Student: The target is large ribosomal subunit protein uL24 from Pseudothermotoga lettingae: MRVKKDDLVEVISGKDKGKRGKVLKVLPRENKVVIQGVNIVKRHQRPIPQLREGGIIEREAPIYASKVMLVCPNCDKPTRVGMRFLDDGAKVRFCKKCGEIVDKA

The starting design is an antibody Fv: VH: QVQLVQSGAEVKKPGASVKVSCKGSGYNFTRSFMHWVRQAPGQRLEWIGEIVPLYRTPKYNQKFKGRVTLTVDISASTAYMELSSLRSEDTAVYYCARGLLSKDGQMLLNIWGQGTLVTVSS VL: DVVMTQSPLSLPVTPGEPASISCRSSQSLVDSDGNSYLNWYLQKPGQSPQLLIYGGSNRFSGVPDRFSGSGSGTDFTLKISRVEAEDVGVYYCMQVLQSPRTFGQGTKVEIK

How does it sit on the target?

Tutor: Every structure and binding outcome here is a prediction, and nothing is measured. Numbering runs sequentially along each chain.

Heavy-chain Arg31 lies against target Glu100 and Ile101, hydrogen bonding to the backbone of Ile101 and Asp103. Heavy-chain Phe33, Tyr55 and Leu101 cover a largely hydrophobic patch of target Leu86, Val92, Phe94 and Ile101, while heavy-chain Leu100 rests on target Gly99 and Glu100. Light-chain Arg101 sits near target Arg84.

Student: What does heavy-chain Tyr55Phe do?

Tutor: Predicted binding is about the same. The ring still meets target Leu86 and Val92, so the hydroxyl's lost hydrogen bond to target Asp103 seems dispensable. The parent sequence, meaning the best design so far, keeps tyrosine.

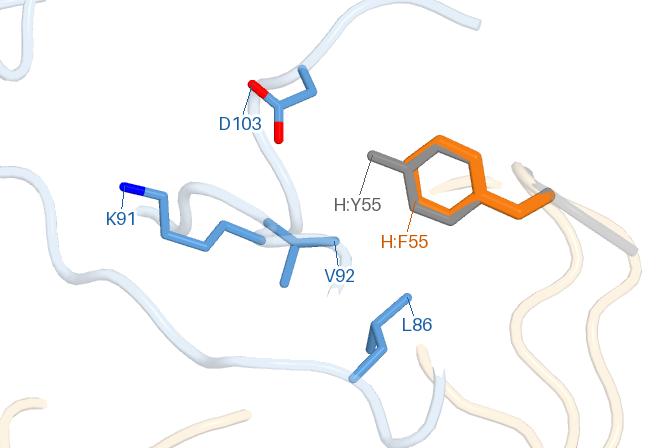
Heavy-chain Tyr55Phe, with the old side chain gray, the new one orange, and target Leu86, Val92 and Asp103 blue. The close-ups each come from a single predicted structure, whose polar contacts are dashed; the text goes by what most predictions agree on, which may be fewer bonds.

Student: And heavy-chain Phe33His?

Tutor: This design is expected to be a weaker binder. Phenylalanine contacts target Leu86 and Ile101, which probably suit polar histidine less well, though the variant cannot be placed reliably.

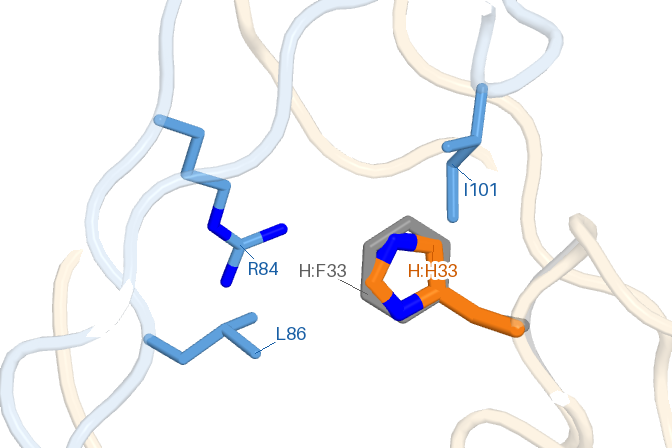
Heavy-chain Phe33His overlaid on the parent pose, with target Leu86 and Ile101.

Student: What about heavy-chain Lys103Arg?

Tutor: Expected binding hardly changes, so lysine stays. Both residues lie against target Lys96. Arginine also brings its positive charge near target Arg80, with no evident net cost.

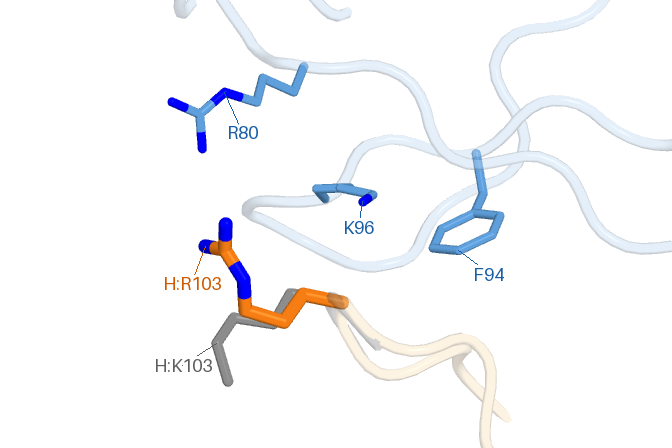
Heavy-chain Lys103Arg beside target Arg80 and Lys96.

Student: How does heavy-chain Arg31Ser fare?

Tutor: It is expected to be a stronger binder and becomes the parent sequence. Serine gives up arginine's side-chain hydrogen bonds to the target backbone, but keeps the backbone-to-backbone bond with target Ile101 and adds a hydrogen bond to Glu100. Heavy-chain Arg98 also gains a salt bridge to that glutamate. The smaller residue may let these polar partners settle together.

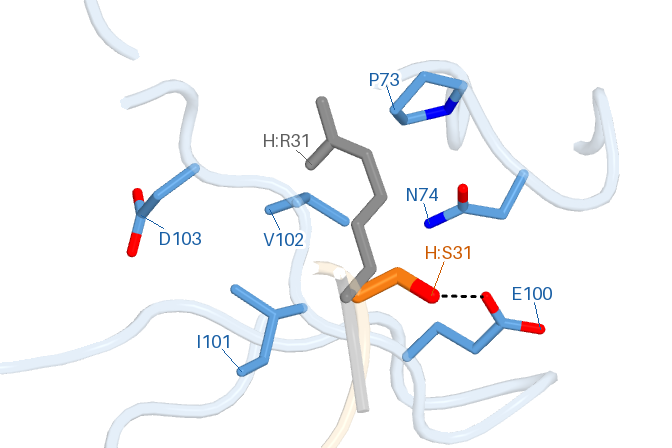
Heavy-chain Arg31Ser with target Glu100, Ile101 and Asp103.

Student: What happens with heavy-chain Arg98Lys?

Tutor: The prediction is comparable binding, and arginine remains. Lysine preserves the salt bridge to target Glu100, suggesting that either positive side chain can serve.

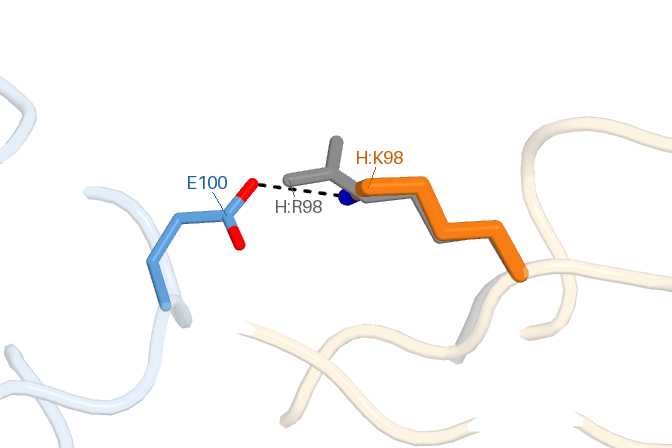
Heavy-chain Arg98Lys beside target Glu100.

Student: And heavy-chain Phe33Ile?

Tutor: A weaker binder is expected. In this parent sequence the ring presses against target Ile101, which isoleucine only grazes. Together with histidine's result, that suggests the position needs both reach and hydrophobicity.

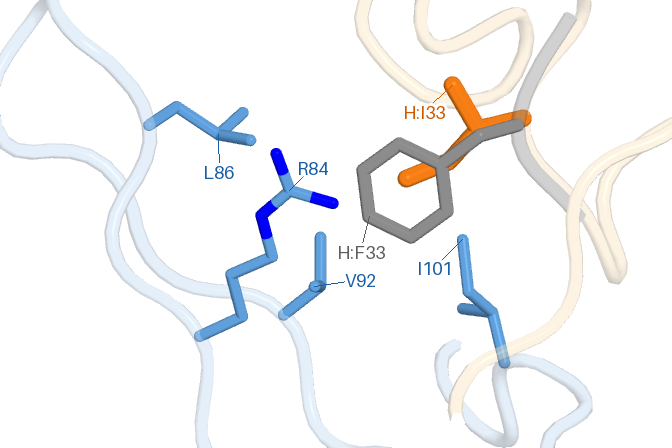
Heavy-chain Phe33Ile with target Arg84, Leu86 and Ile101.

Student: What does heavy-chain Gly105Arg do?

Tutor: That design is expected to be a far weaker binder. Glycine just brushes target Arg84 and Phe94, and the variant has no dependable pose. A long, positive side chain might crowd this spot and repel the target arginine.

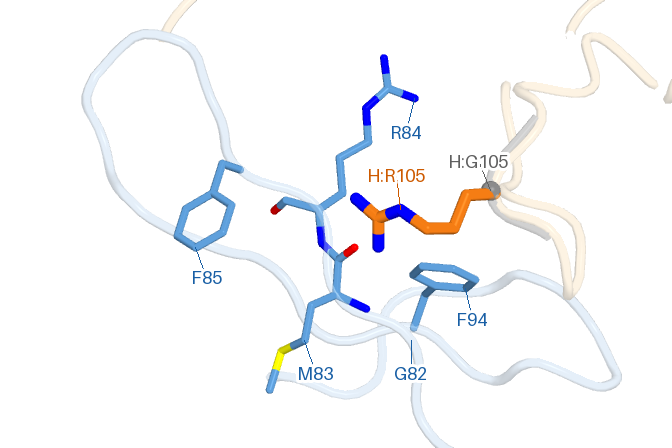
Heavy-chain Gly105Arg overlaid on the parent pose, with target Arg84 and Phe94.

Student: How about heavy-chain Thr57Ala?

Tutor: Predicted binding holds roughly level, and threonine stays. Alanine loses most of threonine's contact with target Leu86, so that contact apparently contributes little.

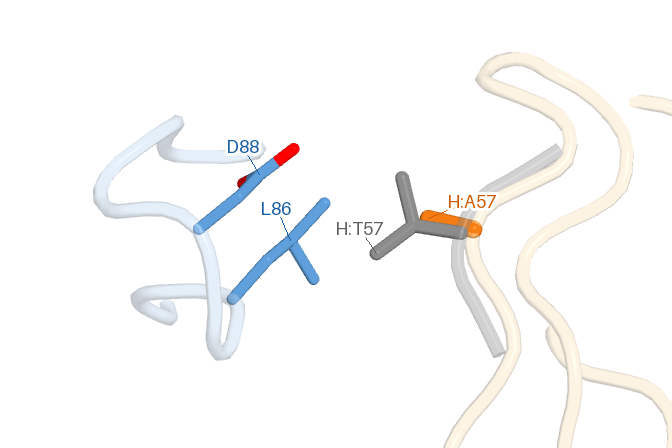
Heavy-chain Thr57Ala near target Leu86 and Asp88.

Student: And the mutation Pro58Tyr in the heavy chain?

Tutor: No real change in binding is expected, and proline is kept. Neither residue makes lasting contact with the target, which may explain the tolerance.

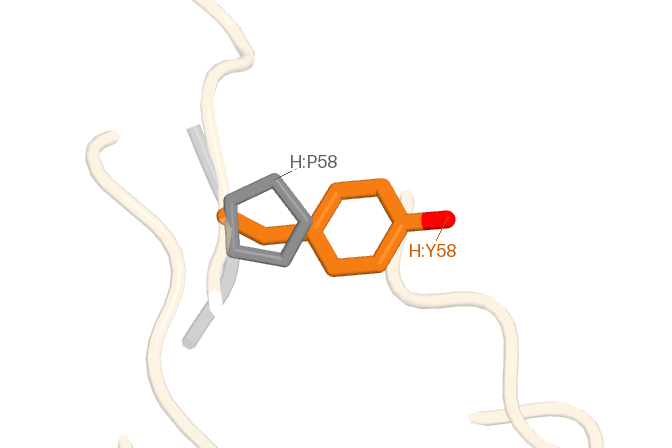
Heavy-chain Pro58Tyr, with no target residue near enough to draw.

Student: What comes of heavy-chain Ser31Phe?

Tutor: It is expected to be a weaker binder than the parent sequence. Its placement is uncertain, but phenylalanine lacks the hydroxyl that bonds to target Glu100. Since arginine also trails serine, small and polar seems the better fit.

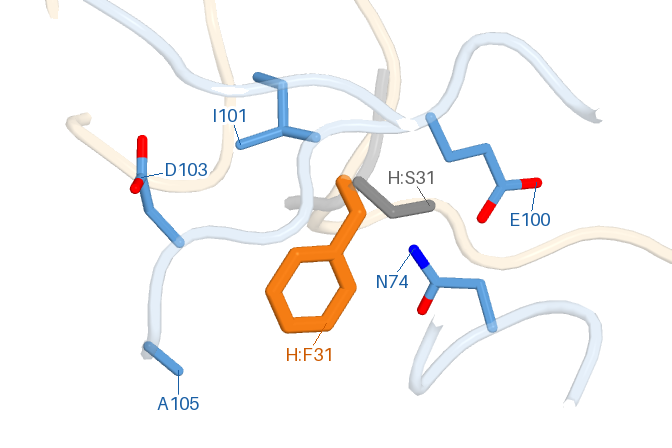
Heavy-chain Ser31Phe with target Glu100, Ile101 and Asp103.

Student: What about heavy-chain Arg98Thr?

Tutor: Here a much weaker binder is expected. No trustworthy pose emerges, but short, neutral threonine cannot form the salt bridge to target Glu100. Lysine's tolerance supports the inference that a long, positive side chain matters.

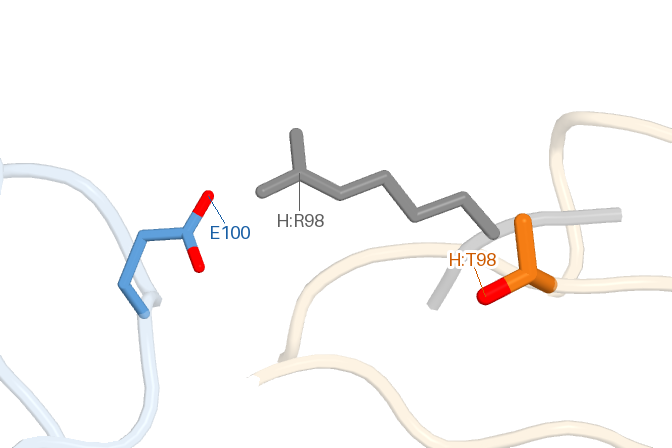
Heavy-chain Arg98Thr with target Glu100.

Student: How does heavy-chain Met107Lys compare?

Tutor: This mutation is expected to give a weaker binder. Methionine only skims target Arg84, so lost contact explains little. Lysine might repel that arginine, although the variant's position is unresolved.

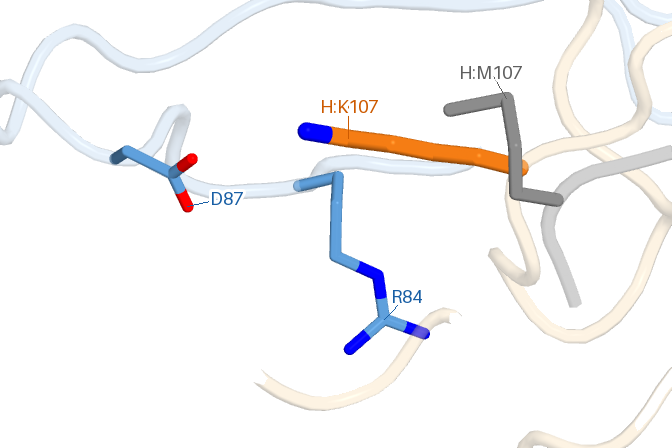
Heavy-chain Met107Lys near target Arg84 and Asp87.

Student: And heavy-chain Leu100Gln?

Tutor: The expectation is a far weaker binder. Leucine lies on the target loop at Gly99 and Glu100, where glycine leaves the backbone accessible. Polar glutamine may be costlier to bury there, though no reliable pose confirms this.

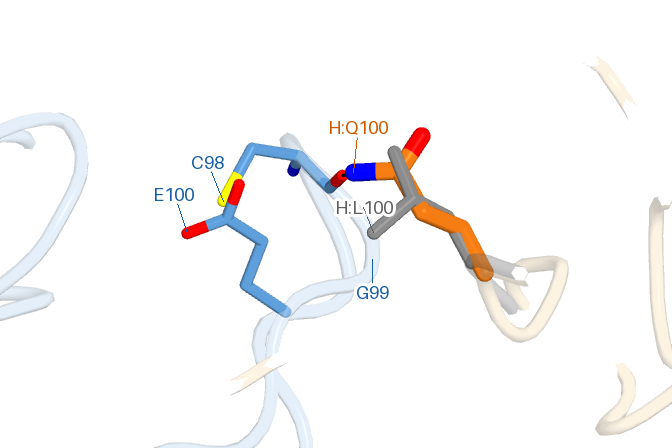
Heavy-chain Leu100Gln with target Cys98, Gly99 and Glu100.

Student: What does heavy-chain Ser32Asp do?

Tutor: It too is expected to be a much weaker binder. Serine's faint contact with target Ile101 does not explain that, and the variant's pose is doubtful. A negative charge near target Glu100 is one possible cause.

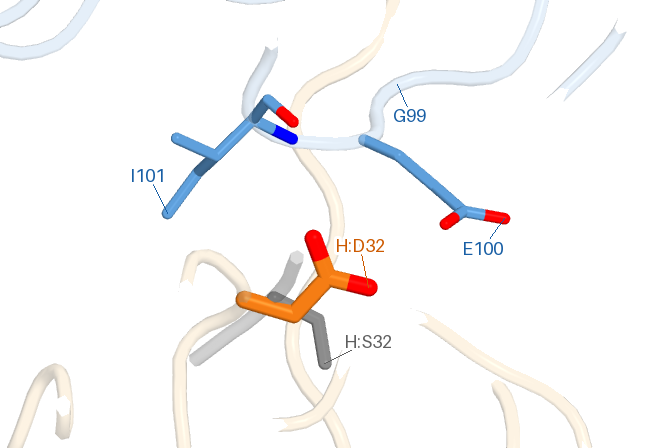
Heavy-chain Ser32Asp overlaid on the parent pose, with target Glu100 and Ile101.

Student: How about heavy-chain Leu100Ile?

Tutor: A stronger binder is expected, and this becomes the parent sequence. Isoleucine keeps the contact with target Gly99 but leaves Glu100, while the backbone of heavy-chain Gly105 gains a hydrogen bond to target Arg84. Unlike glutamine, isoleucine remains hydrophobic, and its branching may seat the binder's loop better.

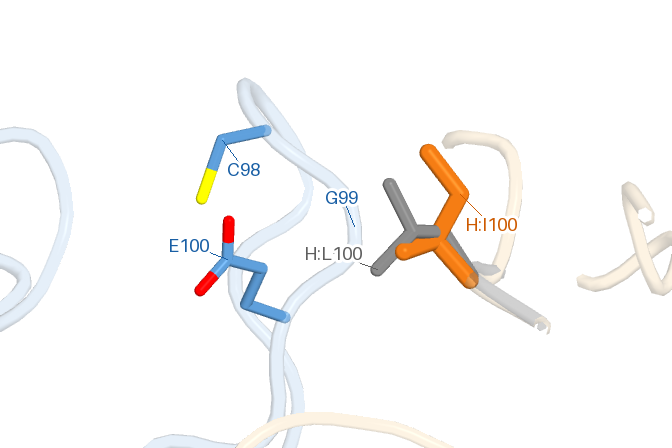
Heavy-chain Leu100Ile with target Cys98, Gly99 and Glu100.

Student: And light-chain Arg101Tyr?

Tutor: This design is expected to be a stronger binder, and the mutation is carried forward. Arginine puts a positive charge near target Arg84, whereas neutral tyrosine hydrogen bonds to it. Trading repulsion for a polar contact plausibly explains the gain.

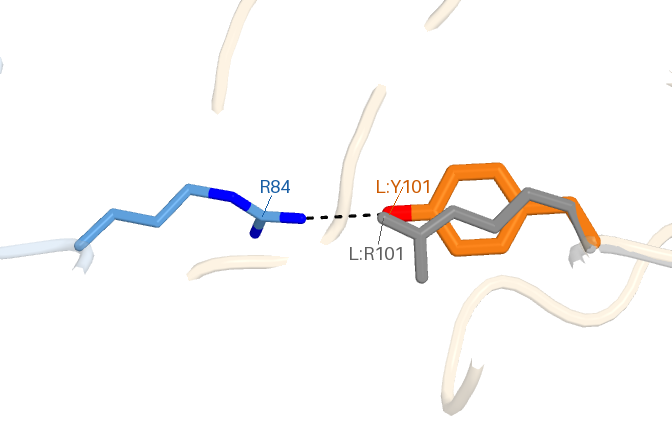
Light-chain Arg101Tyr beside target Arg84.

Student: Which design is best overall?

Tutor: The one combining heavy-chain Arg31Ser and Leu100Ile with light-chain Arg101Tyr: VH: QVQLVQSGAEVKKPGASVKVSCKGSGYNFTSSFMHWVRQAPGQRLEWIGEIVPLYRTPKYNQKFKGRVTLTVDISASTAYMELSSLRSEDTAVYYCARGILSKDGQMLLNIWGQGTLVTVSS VL: DVVMTQSPLSLPVTPGEPASISCRSSQSLVDSDGNSYLNWYLQKPGQSPQLLIYGGSNRFSGVPDRFSGSGSGTDFTLKISRVEAEDVGVYYCMQVLQSPYTFGQGTKVEIK

It is expected to be a far stronger binder than the starting design, and its interface is modelled with confidence.

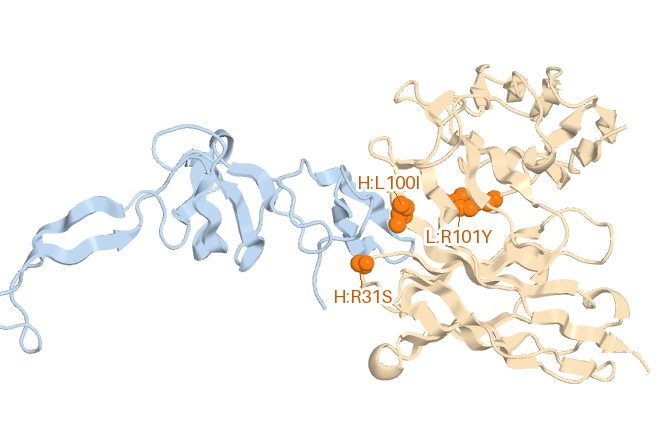
The final complex, with the target pale blue, the binder pale orange, and side chains that differ from the start as orange spheres.

Student: So what does this target want from a binder?

Tutor: Around target Glu100, the predictions favor a small hydrogen-bonding residue at heavy-chain 31 and arginine or lysine at heavy-chain 98. Against target Gly99 they favor a hydrophobic residue at heavy-chain 100, with isoleucine ahead of leucine. Target Arg84 is best served by neutral partners: tyrosine at light-chain 101 and the backbone of heavy-chain Gly105.

On the hydrophobic patch, they favor phenylalanine at heavy-chain 33 against target Ile101, and accept tyrosine or phenylalanine at heavy-chain 55 over target Leu86 and Val92. In the final model, heavy-chain Leu101 also covers target Phe94 and heavy-chain Lys59 pairs with target Asp87, though no variant tests either.

In the heavy chain, the predictions argue against bulk at 31, aspartate at 32, histidine or isoleucine at 33, a short neutral residue at 98, polar glutamine at 100, and positive charge at 105 or 107, close to target Arg84.